# Fitting a minibinder to a bacterial kinase

The most distinctive residue of this site is a glycine in the middle of a helix, where the absence of a side chain leaves room for a partner to approach the backbone. It belongs to our target, a kinase from Pseudomonadota, possibly one domain of a larger protein.

Target sequence: MLIVFSGLPGSGKTTLARQLAAGRSATYLRIDSIEHVLRKARPGDDIGPAGYDVALAIAGGNLSLGIAVVADCVNPVAESRGAWHELASASAVPHLDIEVVCSDRAEHRRRVEQRQPDIAGFTLPDWASVETHAYRPWTSDRLIVDTAVLSVEDALRLIEGRLASLARSAD

Starting binder: MEIELLIEVLMAIGFSRESALNYLRRIAEEHPDDYERAAGYLRQLFELYRDYFGEEAMSDEELAEALERSEEYFEELKEWFRSQ

All structures and outcomes here come from a prediction model, and real binding may differ.

The glycine is G161, and the site extends from its helix to a strand bearing L143, I144 and D146 and to loops bearing S103, V149 and L150. Every residue numbered above 100 is the target's; the rest belong to the 84-residue helical binder. Each design is built on, and compared with, the best so far, called the incumbent.

## The target helix and the V149 loop

Problem: What does I13Q/D51S, in binder helices 1 and 3, do to the starting design?

Solution: It is predicted to diminish binding sharply. I13 rests against L158 and G161, whereas the polar Q13 only grazes R157 and G161. D51 pairs with R162 and touches S165; S51 instead hydrogen-bonds to R168. Lost nonpolar contact is a plausible cause, but the two mutations cannot be separated.

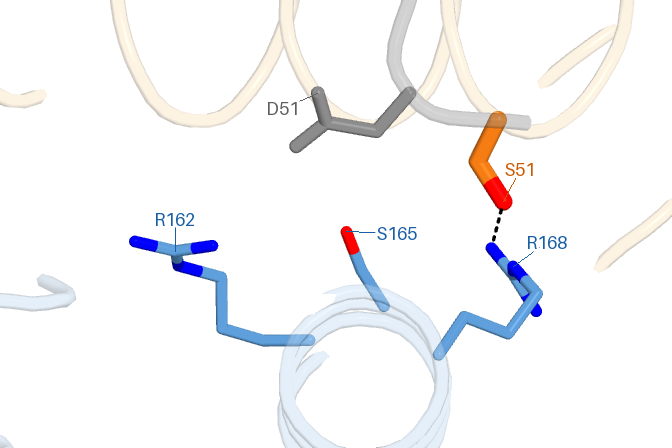
D51S is shown near R162, S165 and R168, with the old side chain gray, the new one orange and target residues blue, as in all close-ups. Each close-up shows one of several predicted models, with close polar atoms joined by dashes; a bond that most other predictions lack is treated as absent in the text.

Problem: How does R26M/I27V in helix 2 fare, together with R37E in helix 3?

Solution: Computed binding goes down steeply. M26 keeps R26's contact with V149 but not its hydrogen bond to the A148 backbone. V27 and E37 give up faint contacts, and a negative charge at 37 may be unwelcome near D146.

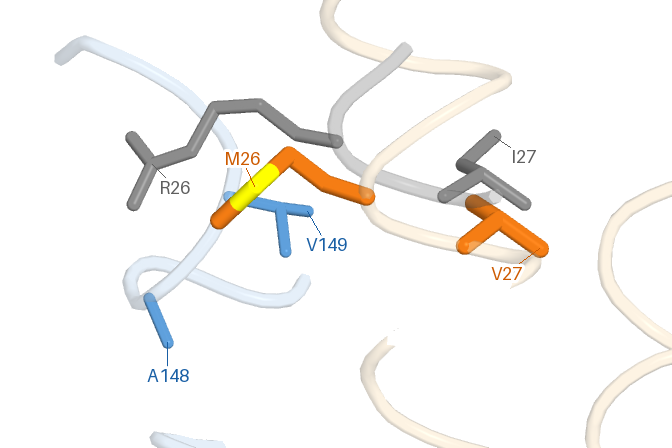
R26M and I27V are shown with A148 and V149.

## The outskirts and the S103 loop

Problem: What follows from E2F/E36P, in helices 1 and 3?

Solution: This design scores above the start and becomes the incumbent. Neither position steadily touches the target, before or after, so contacts do not explain the gain. Proline can suit the beginning of a helix, so an effect on the binder's own fold is possible.

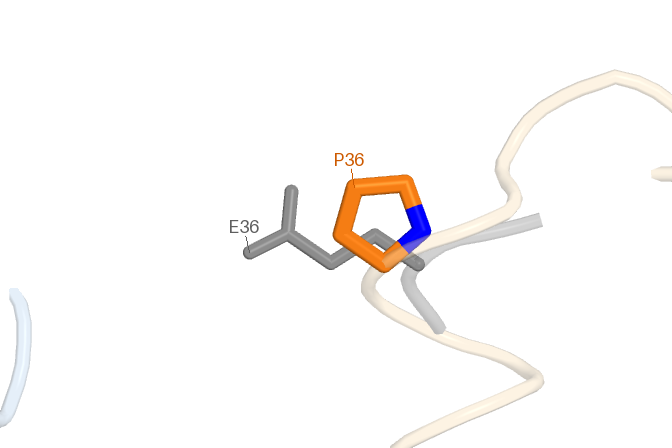
E36P is shown, with no target residue close enough to draw.

Problem: What about E30N/H31Y, where helix 2 runs into a loop, plus Y52H in helix 3?

Solution: The trio is predicted to boost binding and joins E2F/E36P in the incumbent. N30 removes a negative charge near D104, though it only brushes V149. Y31 keeps the histidine's contact with S103, including a hydrogen bond, and adds a hydrogen bond to D146 and contact with V149. H52 leaves G161, which L48 now touches.

Less repulsion and the tyrosine's longer reach may both help. The gain comes despite losing the R26–A148 hydrogen bond and the D51–R162 salt bridge, so neither looks indispensable.

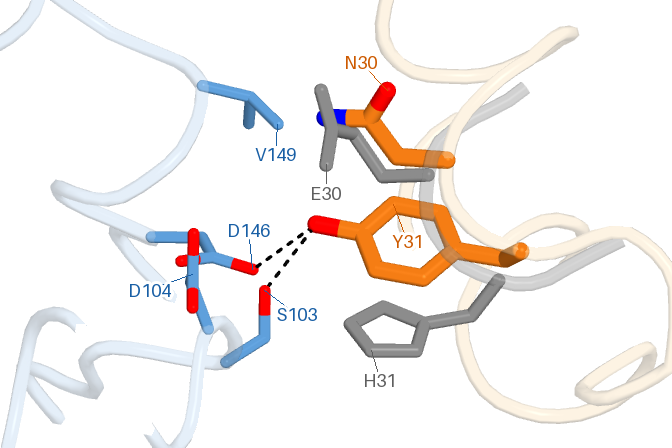
H31Y and E30N are shown with S103, D104, D146 and V149.

## The nonpolar patches and their rim

Problem: What happens with I13K/F15L/R26K, spanning helix 1, the following loop and helix 2?

Solution: Computed binding drops heavily, and the model cannot place the binder reliably. In the incumbent, I13 meets L158 and G161, F15 lies against L150, D154 and R157, and R26 touches V149. A charge at 13 and a smaller side chain at 15 may both suit this surface poorly.

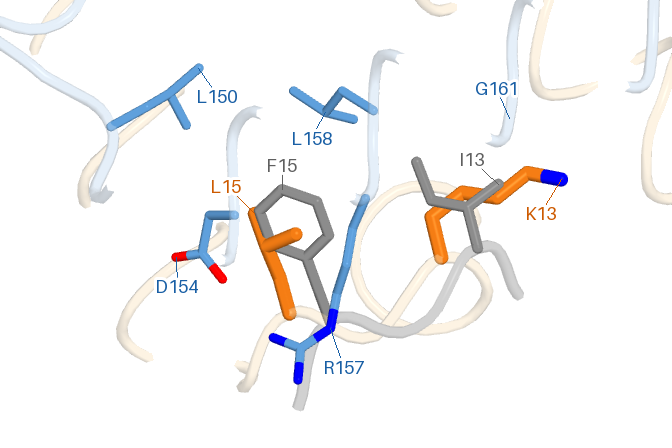
F15L and I13K are shown with L150, D154, R157, L158 and G161.

Problem: Where does G40E/R69N, in helices 3 and 4, leave the design?

Solution: It scores below the incumbent. G40 has no steady target contact, while E40 forms a salt bridge with R142 and touches I144. Position 69 stays off the interface. The added contacts do not account for the decline, a reminder that a new salt bridge guarantees nothing.

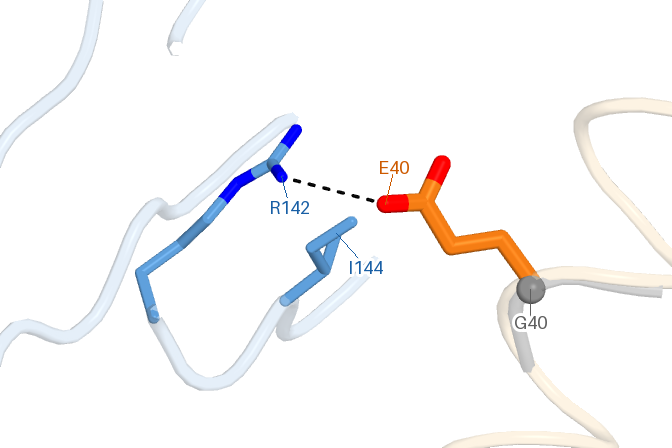
G40E is shown with R142 and I144.

Problem: What is the effect of F15M/L48Q, in the first loop and helix 3?

Solution: Computed binding goes far down. M15 retains only D154 of the ring's three partners. Q48 hydrogen-bonds to the L158 backbone, but both it and I13 lose G161. One polar bond seems poor compensation for the lost nonpolar cover.

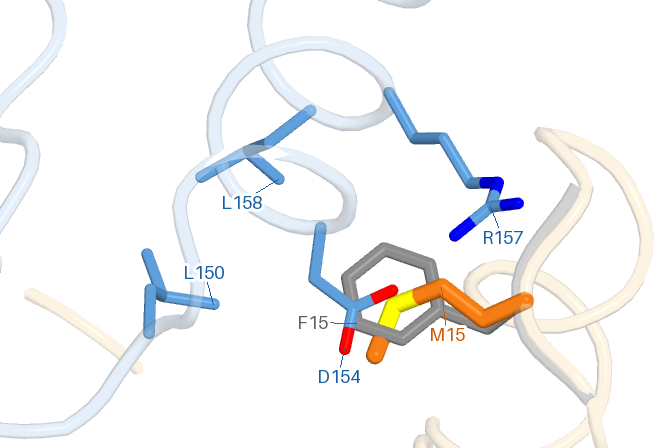
F15M is shown with L150, D154, R157 and L158.

Problem: How does R26F/Y41R/L48S, across helices 2 and 3, compare?

Solution: It scores far below the incumbent, with no trustworthy binding arrangement. Y41 had lain against I144 and D146 and hydrogen-bonded to the latter, while R26 met V149 and L48 met G161. With all three changed, no single cause stands out.

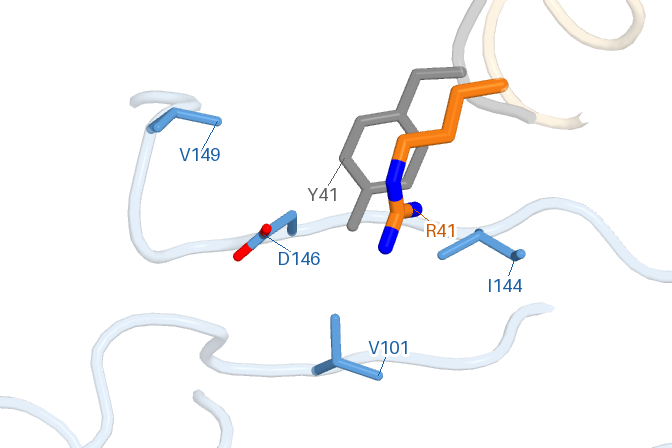
Y41R is shown with V101, I144, D146 and V149.

Problem: What comes of I27T/Y35V, in helices 2 and 3?

Solution: The pair is predicted to diminish binding. Neither original residue has a steady target contact, and afterwards T27 merely skims V149. The contacts offer no explanation; smaller side chains may support the binder's fold less well.

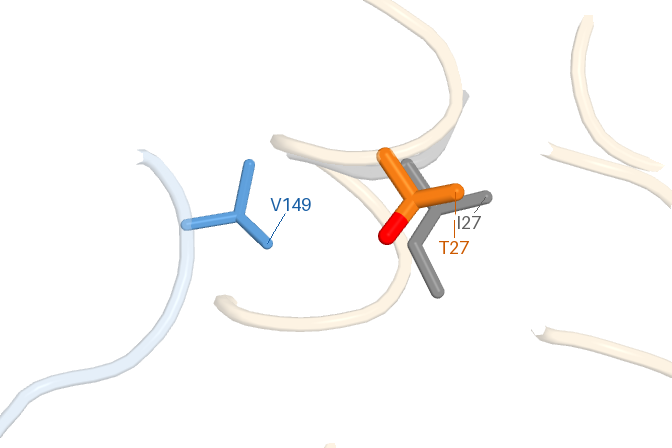
I27T is shown with V149.

Problem: And I13W/F15W/R26L, from helix 1 through to helix 2?

Solution: Computed binding falls a long way, and the docking becomes uncertain. Two tryptophans may be too bulky for the space I13 and F15 fill between L150 and G161, though the change beside V149 could also contribute.

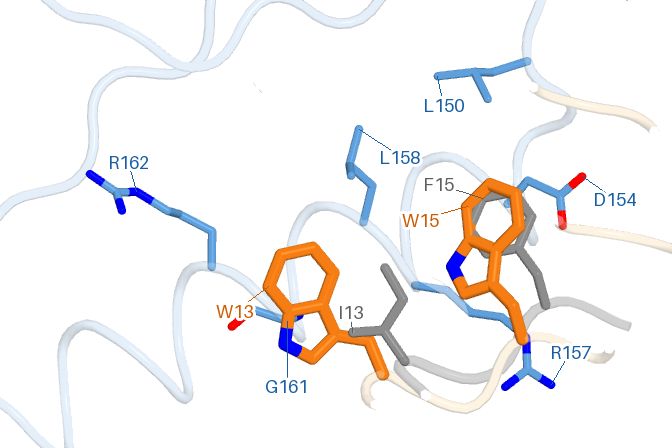
F15W and I13W are shown with L150, D154, R157, L158, G161 and R162.

## The strand and its neighbours

Problem: What results from R37A/Y41I in helix 3, with E71D in helix 4?

Solution: Computed binding is essentially unchanged, and the incumbent stays. I41 keeps I144 but loses D146. Position 37 shifts from S103 to I144, and Y35 meets S103 as Y31 lets go of S103 and V149. Position 71 makes no steady contact. The Y41 hydrogen bond thus appears dispensable here, perhaps because I144 remains covered.

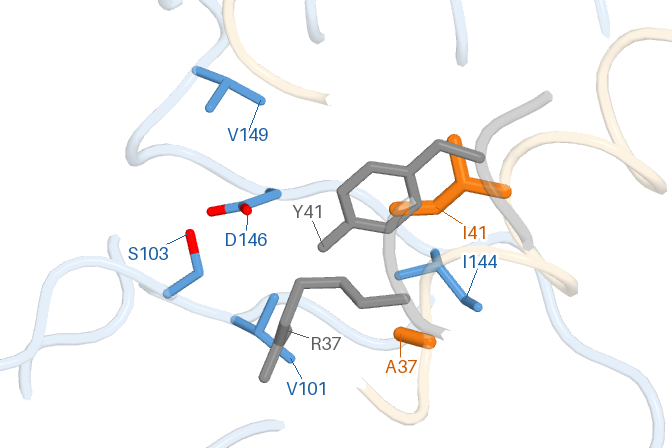
Y41I and R37A are shown with V101, S103, I144, D146 and V149.

Problem: How does R26W/L48A, in helices 2 and 3, perform?

Solution: It is predicted to diminish binding greatly. W26 adds D146 to its V149 contact and F15 gains L158, but A48 no longer reaches G161. I13 also loses G161, Y31 loses V149 and R37 loses S103, suggesting that the binder sits differently.

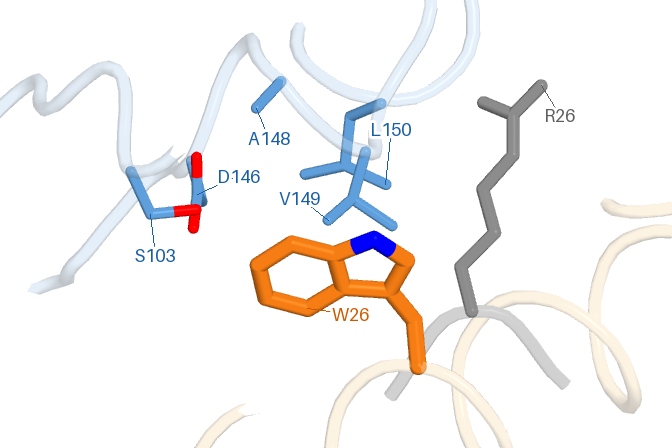
R26W is shown with S103, D146, A148, V149 and L150.

Problem: What does I13D/G14D, at the end of helix 1, do alongside Y41I?

Solution: The design scores far below the incumbent and has no dependable placement. Since Y41I was tolerated in other company, suspicion falls on the aspartates. D13 would bring charge against L158 and G161, while D14 replaces a flexible loop glycine whose backbone hydrogen-bonds to R157.

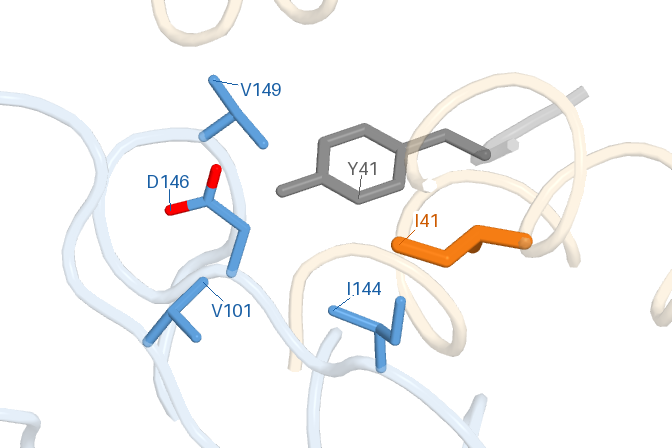
Y41I is shown with V101, I144, D146 and V149, the variant overlaid on the earlier design's pose.

Problem: What about F15L in the first loop, Y23F in helix 2 and Q44R in helix 3?

Solution: Computed binding goes down drastically, leaving the complex ill defined. Besides replacing the ring at 15, the design removes the hydroxyl from Y23, which lies against V149 and L150. It also replaces Q44, which touches L143 and I144 and hydrogen-bonds to the I144 backbone. Any of these could matter.

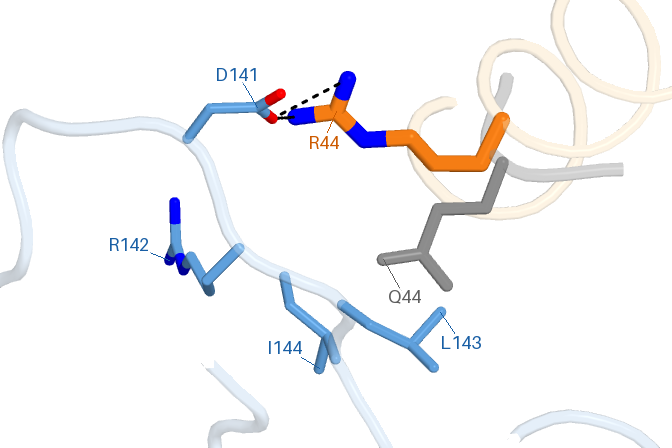
Q44R is shown with D141, R142, L143 and I144.

## The surface from L143 to R162

Problem: What follows from R37K/Y41N/L48F, all along helix 3?

Solution: A large loss of binding is predicted. F48 trades G161 for L143, L158 and R162, but N41 has no steady contact and K37 scarcely reaches S103. Unlike isoleucine, asparagine at 41 leaves I144 uncovered, which may contribute.

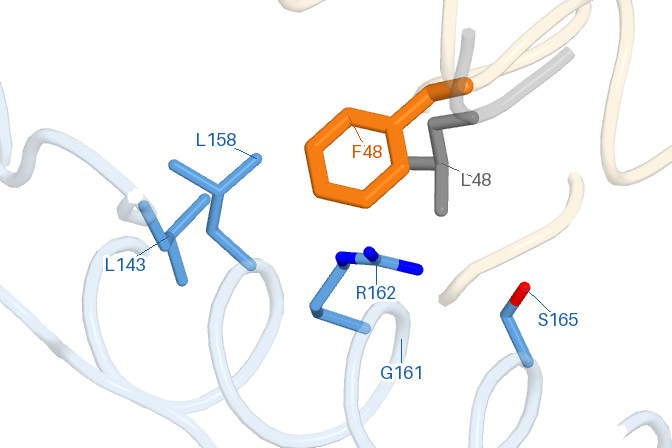
L48F is shown with L143, L158, G161, R162 and S165.

Problem: How does R26Y in helix 2 combine with L48F/D51E in helix 3?

Solution: The result scores far below the incumbent. Y26 adds a hydrogen bond to S103, F48 spreads from G161 to L143, L158 and R162, and E51 preserves contacts with S165 and R168. Yet I13 loses G161, Y31 loses V149 and R37 loses S103. The larger side chains may displace their neighbours.

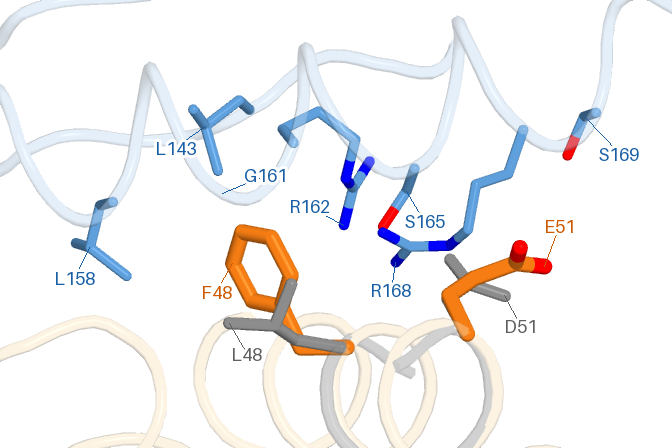
L48F and D51E are shown with L143, L158, G161, R162, S165, R168 and S169.

Problem: What happens when Y23L/Y41L replaces tyrosines in helices 2 and 3?

Solution: Computed binding goes down by a wide margin. L23 keeps L150 but loses V149, while L41 loses D146 and hardly reaches I144. F15 also releases L150, and Y31 releases S103. Leucine apparently covers these patches less well than the rings do.

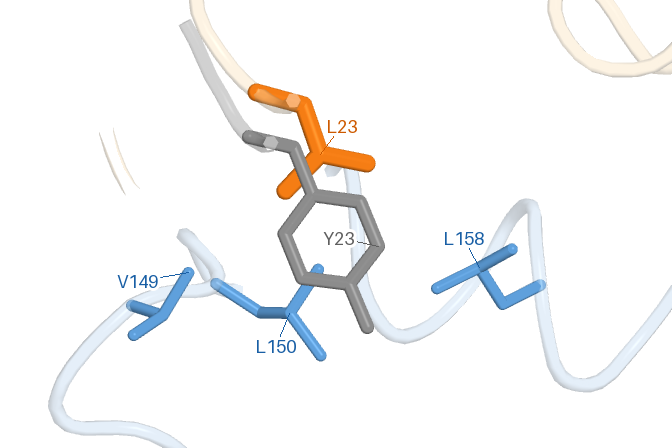
Y23L is shown with V149, L150 and L158.

Problem: What does Q44L/L48F, one turn apart in helix 3, produce?

Solution: It is predicted to diminish binding severely. L44 keeps L143 and gains L158, but loses I144 and the hydrogen bond to its backbone. F48 adds L158 and R162, while D51 loses its backbone hydrogen bond to R168. Leucine cannot satisfy a strand's polar backbone, although F48, present in three poor designs, is also suspect.

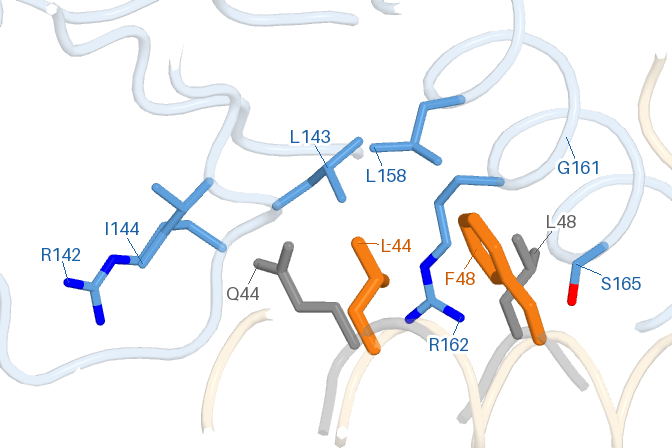
Q44L and L48F are shown with R142, L143, I144, L158, G161, R162 and S165.

## What this target wants

The best design carries E2F/E30N/H31Y/E36P/Y52H. Its computed binding is far above the start's, and its interface is predicted with confidence.

Final binder: MFIELLIEVLMAIGFSRESALNYLRRIAENYPDDYPRAAGYLRQLFELYRDHFGEEAMSDEELAEALERSEEYFEELKEWFRSQ

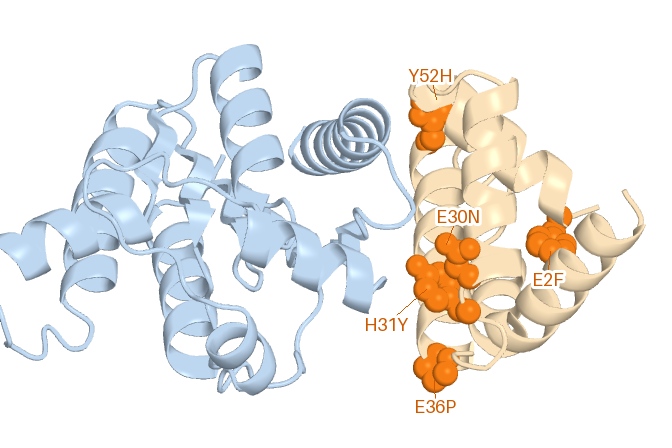
The final complex is shown with the target pale blue, the binder pale orange and side chains that differ from the start as orange spheres.

Because every design changes several residues, preferences at single positions remain inferences. Along the target helix, the predictions favor medium-sized nonpolar side chains, I13 and L48, over G161, with G14 offering its backbone to R157 and the F15 ring spanning L150, D154 and R157. D51 meets S165 and R168 at the edge.

At the loops, they favor Y23 against V149 and L150, R26 beside V149, and Y31 linking S103 to D146, with a neutral residue at 30 near D104. At the strand, they favor Q44 for its backbone hydrogen bond and a side chain at 41 that covers I144: tyrosine, or isoleucine when accompanied by R37A/E71D.

The predictions argue against polar, charged or very bulky residues at 13, against replacing F15 or R26, and against making 48 smaller, polar or aromatic. Above all, they disfavor adding contacts at the expense of those already in place.